# Side-chain replacements in a nanobody against TrkA

The target is the RCK N-terminal domain of the Trk system potassium uptake protein TrkA from Azorhizobium caulinodans.

Target sequence: AKRIIIGGGGNIGLYVAQELEKRNAAARIKVVESNRERAQAIAEGLSRSVVLHGDSLAREILDEAGVADSDTMIALTNDDRVNILSCLLAKQLGAQRILALVNEQGYAGFAHGLGIDAYV

Starting nanobody, numbered sequentially rather than by an antibody scheme: QVQLVESGGALVQPGGSLRLSCAASGFTLSKHSMRWYRQAPGKEREWVAYISSGGTDTSYEDSVKGRFTISRDDARNTVYLQMNSLKPEDTAVYYCAKIQLTSSGTIQDSWGQGTQVTVSS

The predicted pose of the binder on its target:
């Protein structure tokens, strides 16, 4: 049973959440999305996952998502800085594993130096 | 005002069938995905089934897969749950739910009073 927090509900975040729902029936997924309309839309497209409308850089939102008890935090927004910072906050709060999407190569090296599993 | 009214619950023997209805009002059903949940005494509410807007995608909790079928009739503003091969562990109050998101999370805007399904010999 995996508890997974996804930061960002854009196209990539939604796709990952949907694939996890399909492939891992025991996975408990929460998606944090800052845009209200997008949060509503992705909630309509997820069968059982919880969507939180909020800022993935807000400690109270990550606490509500249950990051302290999570196995994995995956940052998938379109902002490399938000992805790196939200992962660092999640690690501080107790997330066991942190992964980030990083579009710019310079940020990937930086993220790896901070202990984040970065994807390009 | 959004309202969801579940009906069709009954006492049935194991192996029996029931069809639950969820009458929706106060919103345009065709624009929304819909879900069924159930809650057994002393247990947390659990997800049972999902149907997308337009009805093209459905999914089910593993223990009901193959036995339950969710469907929708948008012209009648109604969602259904066909339950076949019922087992005692299906005993619960069943709720349909509309997803409506507010400032701090996914909040089903309401589920109705629910409809009791009891499966016992």
């Amino acid at each position: 049973a995996k508890r997974i927090i996804i930061g960002g509900g854009g196209n990539i975040g939604l796709y990952v959440a949907q694939e996890l729902e399909k492939r891992n029936a025991a996975a408990r997924i929460k998606v944090v999305e800052s845009n209200r309309e997008r949060a509503q839309a992705i909630a309509e497209g997820l069968s059982r996952s919880v969507v939180l409308h909020g800022d993935s850089l807000a400690r109270e939102i990550l606490d509500e998502a249950g990051v302290a008890d999570s196995d994995t935090m995956i940052a998938l927004t379109n902002d490399d800085r938000v992805n790196i910072l939200s992962c660092l906050l999640a690690k501080q709060l107790g997330a066991q594993r942190i992964l980030a999407l990083v579009n710019e190569q310079g940020y990937a090296g930086f993220a790896h130096g901070l202990g984040i599993d970065a994807y390009v | 005002q959004v309202q969801l009214v579940e009906s069709g619950g009954a006492l049935v023997q194991p192996g029996g069938s029931l069809r639950l209805s969820c009458a929706a009002s106060g919103f345009t059903l065709s624009k929304h995905s819909m879900r069924w949940y159930r809650q057994a005494p002393g247990k947390e509410r659990e997800w049972v089934a999902y149907i997308s807007s337009g009805g093209t995608d459905t999914s089910y909790e593993d223990s009901v897969k193959g036995r339950f079928t969710i469907s929708r009739d948008d012209a009648r503003n109604t969602v259904y749950l066909q339950m076949n091969s019922l087992k005692p562990e299906d005993t619960a109050v069943y709720y349909c739910a509309k997803i409506q998101l507010t400032s701090s999370g996914t909040i089903q805007d309401s589920w109705g009073q629910g409809t009791q399904v009891t499966v016992s010999s």

All structures and binding effects here are computed predictions, not laboratory measurements.

## Trial 1: I to P at position 99

Q: In the binder's CDR3, I99 touches target A43 and hydrogen-bonds through its backbone to target Q40. What does proline do here?

A: It is predicted to improve binding greatly, and this design becomes the incumbent. P99 rests against target A43 and E44. The pose shifts, binder Q100 meets target V50 and the V51 backbone, and the binder's own E44 forms a salt bridge with target R28. Proline's rigid ring may favor a loop shape that fits the target.

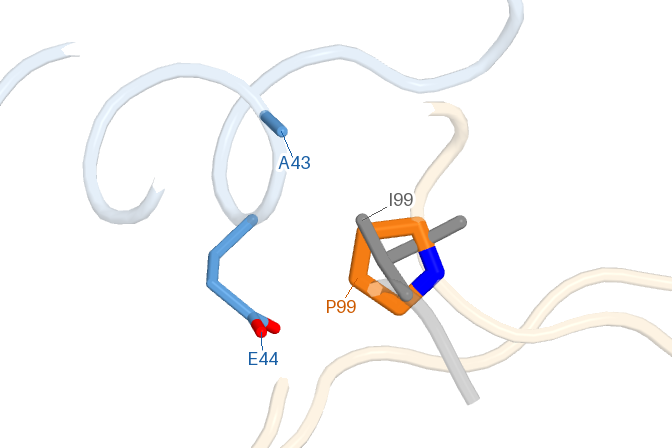
I to P at position 99, with the old side chain gray, the new one orange, and target A43 and E44 blue. These views use one predicted model apiece and draw its polar contacts as dashes; the text follows the consensus of the predictions, so the two can differ.

## Trial 2: P to R at position 99, Q to D at 100, L to F at 101

Q: P99 touches target A43 and E44, Q100 meets V50 and V51, and L101 contacts A39, Q40 and V51. What follows from replacing this CDR3 stretch?

A: Binding is predicted to be severely impaired, and the incumbent stays. No reliable pose emerges. Losing proline's constraint may contribute, but the replacements cannot be separated.

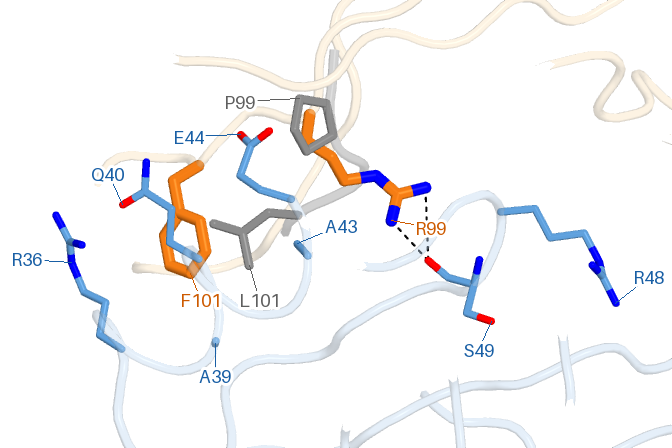
P to R at position 99 and L to F at 101, with the old binder overlaid on the new pose, and target residues including Q40, A43 and E44.

## Trial 3: T to W at position 106

Q: T106 in CDR3 only grazes target E64. How does a much larger side chain fare?

A: Tryptophan is predicted to stabilize the complex and is carried forward. It spans target strand residues K30, V50, V51 and L52 and helix residues E64 and A65, hydrogen-bonding to E64. As the pose shifts, binder Q100 loses its contacts, L101 trades target A39 for R36, I107 reaches target A39, and G105 pairs with the target H53 backbone. The broad ring probably buries nonpolar surface while also supplying a polar contact.

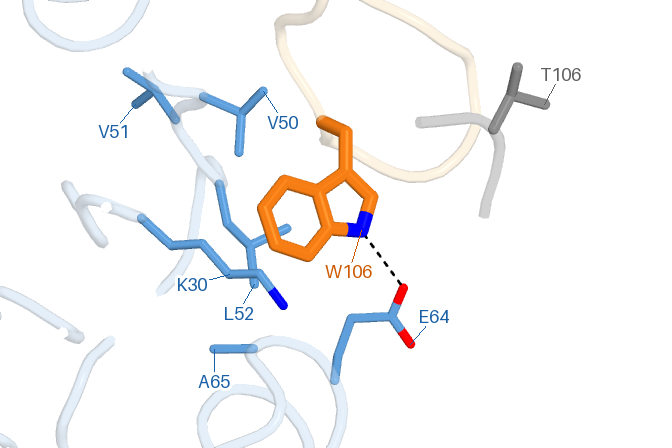
T to W at position 106, with the old binder overlaid on the new pose, and target K30, V50, V51, L52, E64 and A65.

## Trial 4: R to L at position 35, W to Q at 106, I to Y at 107

Q: R35 in CDR1 hydrogen-bonds to the target backbone at A43, L46 and S47. W106 covers its patch, and I107 touches target A39, Q40, A43 and V51. What if all three change?

A: The prediction is a strongly destabilized complex with no dependable pose, so the incumbent stands. Leucine cannot make arginine's side-chain hydrogen bonds and glutamine offers less nonpolar surface, though neither explanation is isolated.

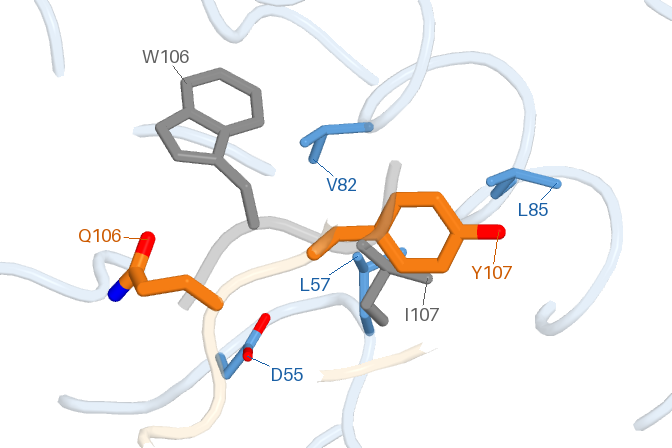
W to Q at position 106 and I to Y at 107, with the old binder overlaid on the new pose, and target D55, L57, V82 and L85.

## Trial 5: S to D at position 33

Q: S33 in CDR1 sits against target E44, hydrogen-bonding to its side chain and backbone. How does aspartate compare?

A: It is predicted to impair binding severely and is dropped. The binder cannot be placed with confidence. A negative charge beside target E44 probably brings repulsion, and serine's hydroxyl donor is gone.

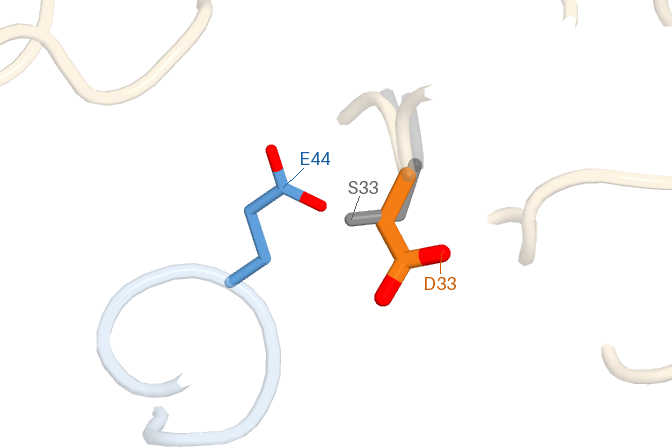
S to D at position 33, with the old binder overlaid on the new pose, and target E44.

## Trial 6: W to I at position 106

Q: W106 bridges the target's strands and the helix bearing E64. What happens with a branched nonpolar residue?

A: Isoleucine is predicted to destabilize the complex, so tryptophan stays. I106 reaches only target L52 and E64, suggesting that this patch needs breadth as well as hydrophobicity.

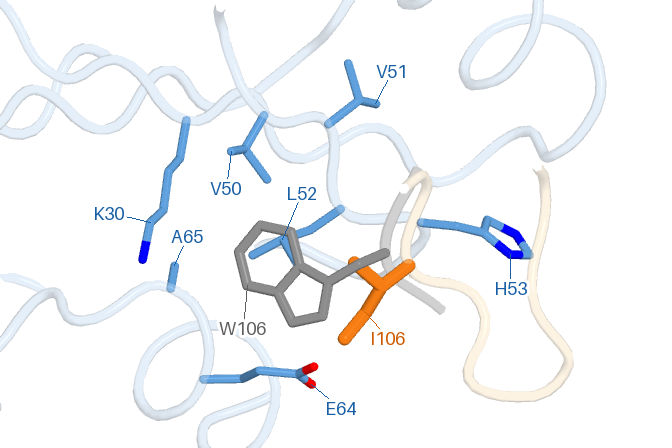
W to I at position 106, with target residues including K30, V50, L52 and E64.

## Trial 7: H to R at position 32, T to G at 102, Q to R at 108

Q: H32 in CDR1 touches and hydrogen-bonds to target E44. In CDR3, T102 has no steady partner and Q108 touches target V50. What is the combined effect?

A: The set is predicted to improve binding slightly and joins the incumbent. R32 forms a salt bridge with target E44, G102 has no steady contact, and R108 only brushes target V50. The bridge from binder E44 to target R28 disappears. The new charge pair may explain the gain, but it is not tested alone.

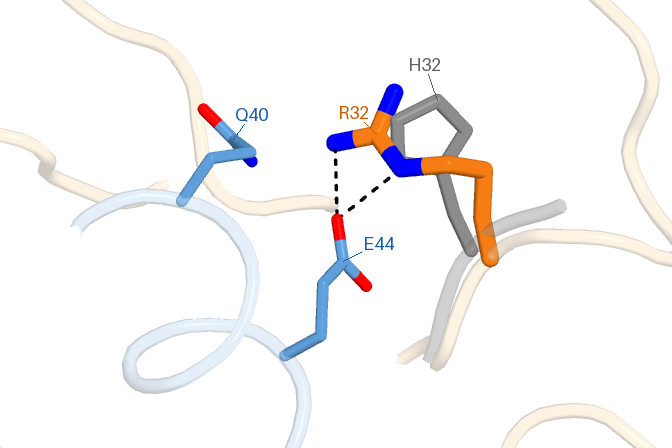
H to R at position 32, with target Q40 and E44.

## Trial 8: R to H at position 32, S to N at 52, W to Y at 106

Q: R32 pairs with target E44, S52 in CDR2 has no steady contact, and W106 covers the patch around target L52. How do these replacements fare?

A: Together they are predicted to impair binding, and none is kept. H32 hydrogen-bonds to target E44, while N52 finds no partner. Y106 touches target V50 and L52 and hydrogen-bonds to K30 and the E64 backbone. Both the smaller ring and the lost R32 salt bridge could matter.

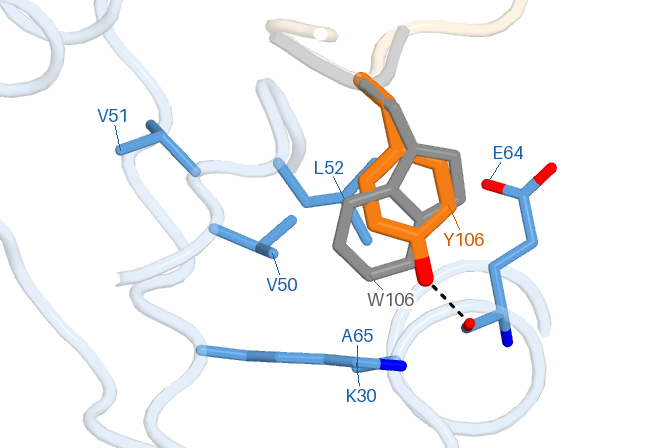
W to Y at position 106, with target residues including K30, V50, L52 and E64.

## Trial 9: R to L at position 32, Y to Q at 50, L to T at 101

Q: R32 pairs with target E44, and L101 touches target R36. Y50 in CDR2 lies against target L46 and S47 and hydrogen-bonds to the E44 backbone. What does changing them do?

A: The complex is predicted to be greatly destabilized, leaving the incumbent in place. The pose is uncertain, so the lost charge and reduced packing surface are only possible causes.

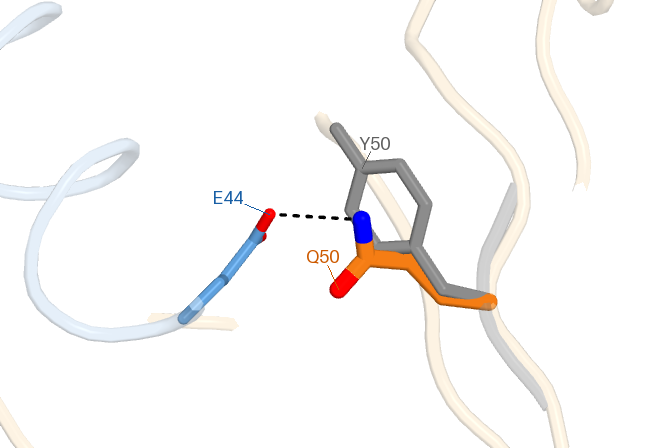
Y to Q at position 50, with the old binder overlaid on the new pose, and target E44.

## Trial 10: R to Y at position 32

Q: R32 lies against target E44 in a salt bridge. What does tyrosine do in its place?

A: It is predicted to impair binding sharply and is discarded. Y32 hardly reaches target E44, although binder E44 regains target R28. Histidine and arginine both engage the target glutamate, so losing that interaction is the likely cost.

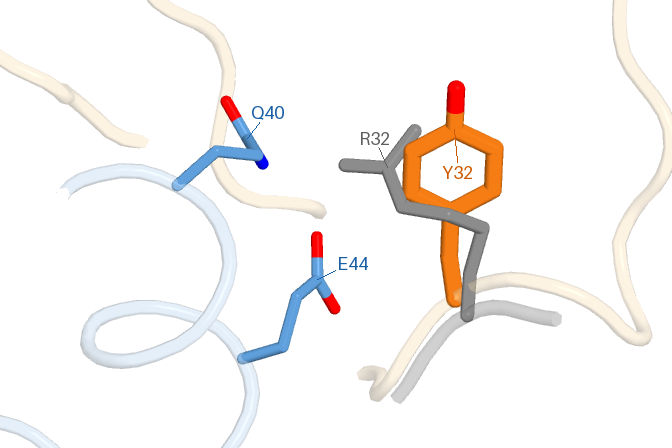
R to Y at position 32, with target Q40 and E44.

## Trial 11: R to S at position 32, Y to I at 50, S to L at 104

Q: R32 and Y50 engage target E44 and the following loop, while S104 in CDR3 skims target L52. What comes of this combination?

A: Predicted binding is heavily impaired, and the incumbent is retained. There is no trustworthy pose to inspect. Removing both the salt bridge and tyrosine's hydroxyl plausibly loosens the hold on target E44.

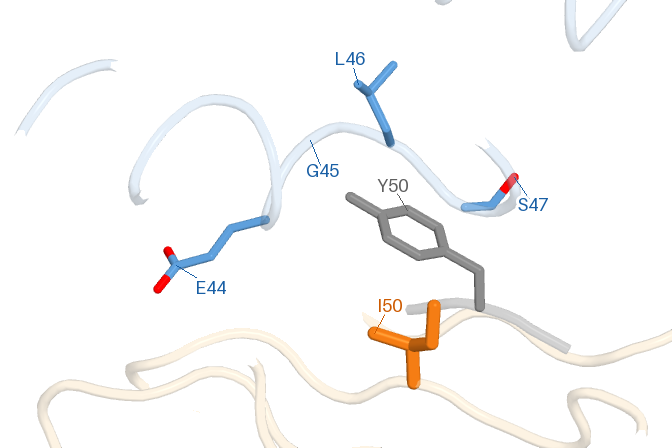
Y to I at position 50, with target E44, G45, L46 and S47.

## Trial 12: P to F at position 99, W to T at 106

Q: P99 contacts target A43 and E44, and W106 spans the patch around target L52. What if one position gains an aromatic ring and the other loses one?

A: The pair is predicted to destabilize the complex greatly and is rejected. No pose is convincing. Earlier designs dock with T106, which casts suspicion on F99 or the combination.

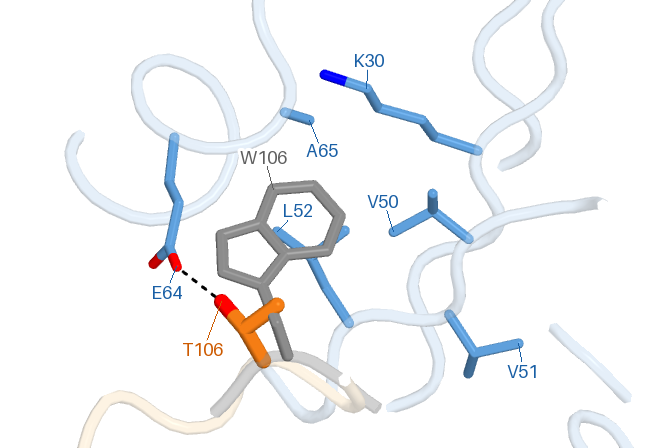
W to T at position 106, with target residues including K30, V50, L52 and E64.

## Trial 13: P to Q at position 99, G to Q at 105

Q: P99 rests on target A43 and E44, while G105 pairs backbone to backbone with target H53. How does glutamine fare at both?

A: It is predicted to impair binding severely, so the incumbent stays. Q99 adds hydrogen bonds to target Q40 and E44, and Q105 adds packing against H53. However, binder R32, L101 and I107 lose packing against target E44, R36 and Q40, respectively. Proline and glycine may support a loop shape worth more than the added bonds.

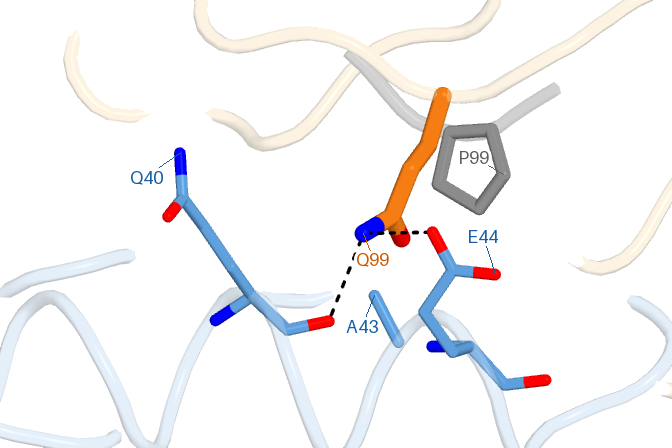
P to Q at position 99, with target Q40, A43 and E44.

## Trial 14: L to Y at position 101, G to Y at 105, W to R at 106

Q: L101 touches target R36, G105 bonds to the target H53 backbone, and W106 covers its patch. What do these CDR3 replacements do?

A: A greatly destabilized complex is predicted, and they are dropped. In a shifted pose, Y101 touches target A39, Q40, V51 and H53, and Y105 reaches E60 and I61. R106 merely grazes target E64, and binder I107 leaves target A39, Q40 and A43. The new contacts apparently cannot offset these losses.

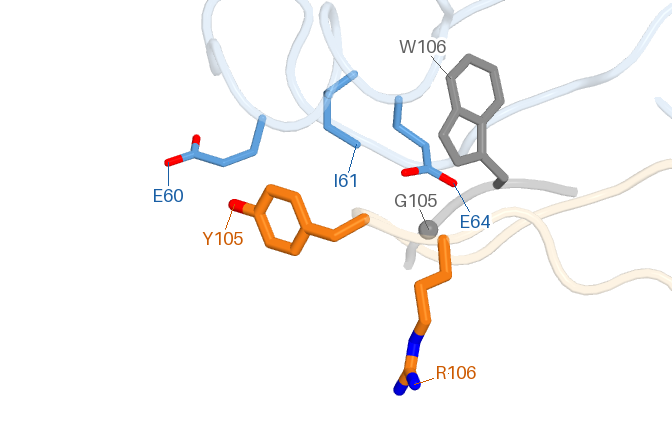
G to Y at position 105 and W to R at 106, with the old binder overlaid on the new pose, and target E60, I61 and E64.

## Trial 15: Q to T at position 100, D to P at 109

Q: Neither Q100 nor D109 in CDR3 steadily contacts the target. What effect, if any, does replacing them have?

A: The pair is predicted to improve binding and enters the incumbent. Neither new residue has a steady target partner, so direct contacts do not explain the gain. Threonine and proline may restrict the loop to a useful shape.

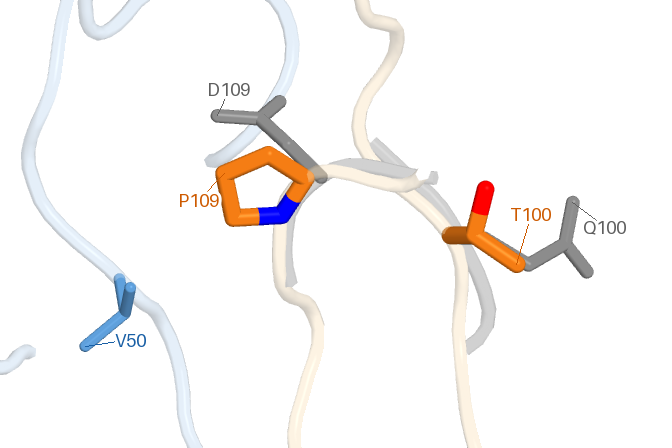
Q to T at position 100 and D to P at 109, with target V50.

## Trial 16: W to R at position 106

Q: W106 lies across the target strands and hydrogen-bonds to acidic E64. How does a positive charge fare as the only change?

A: Arginine is predicted to destabilize the complex greatly, and tryptophan remains. R106 forms a salt bridge with target E64 and touches L52, but gives up K30, V50, V51 and A65. Binder R35 and P99 also lose contacts. The charge pair probably cannot repay the lost packing, and target K30 may repel arginine.

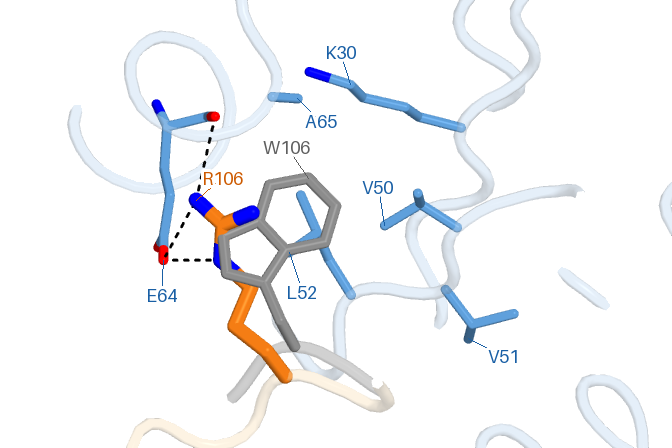
W to R at position 106, with target residues including K30, L52 and E64.

## Trial 17: W to Y at position 106

Q: W106 touches target K30, V50, V51, L52, E64 and A65. What does tyrosine do on its own?

A: Binding is predicted to be impaired, so the incumbent holds. Y106 keeps much of the patch and hydrogen-bonds to target K30 and the E64 backbone, but misses V51 and A65. Its single ring probably covers too little.

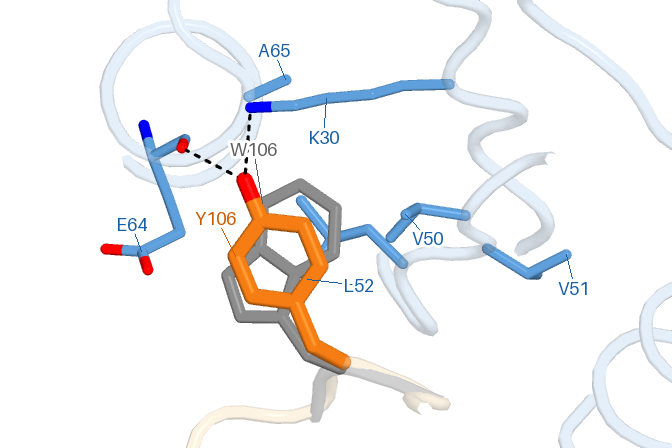
W to Y at position 106, with target K30, V50, V51, L52, E64 and A65.

## Trial 18: W to V at position 106

Q: The target partners of W106 include nonpolar V50, V51 and L52. How does valine suit them?

A: It is predicted to destabilize the complex and is not kept. Like isoleucine, it reaches only target L52 and E64, and binder P99 loses contact with target Q40 and E44. Insufficient reach is again the likely cause.

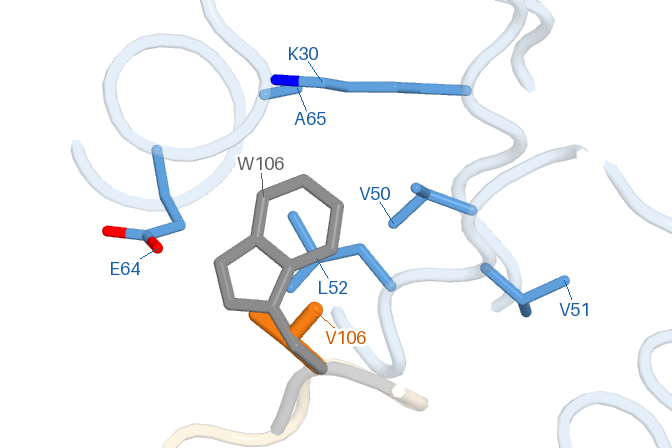
W to V at position 106, with target residues including V50, V51, L52 and E64.

## The final design

The best design combines trials 1, 3, 7 and 15, carrying R32, P99, T100, G102, W106, R108 and P109. It is predicted to bind far better than the start, with a confidently modelled interface.

Final sequence: QVQLVESGGALVQPGGSLRLSCAASGFTLSKRSMRWYRQAPGKEREWVAYISSGGTDTSYEDSVKGRFTISRDDARNTVYLQMNSLKPEDTAVYYCAKPTLGSSGWIRPSWGQGTQVTVSS

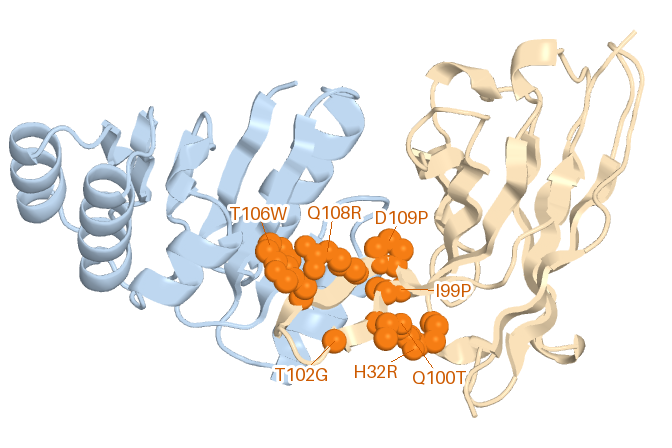
The final complex, with the target pale blue, the binder pale orange, and side chains that differ from the start as orange spheres.

## What this target wants from a binder

Around target E44, the predictions favor hydrogen-bond donors: serine at binder position 33, and arginine or histidine at 32. Binder R35, Y50 and framework W47 hold the target backbone where that helix turns into a loop, although their individual importance is untested.

In CDR3, the predictions favor proline at 99 against the same helix and tryptophan at 106 across the patch around target V50, L52 and E64. Binder G105 and I107 pair with the target strand's backbone, while I107 and L101 add nonpolar packing against the helix. T100 and P109 are favored together, perhaps for loop shape.

The predictions argue against aspartate at 33, tyrosine at 32, and smaller or positively charged residues at 106. They also disfavor gaining hydrogen bonds or salt bridges at the expense of broad packing.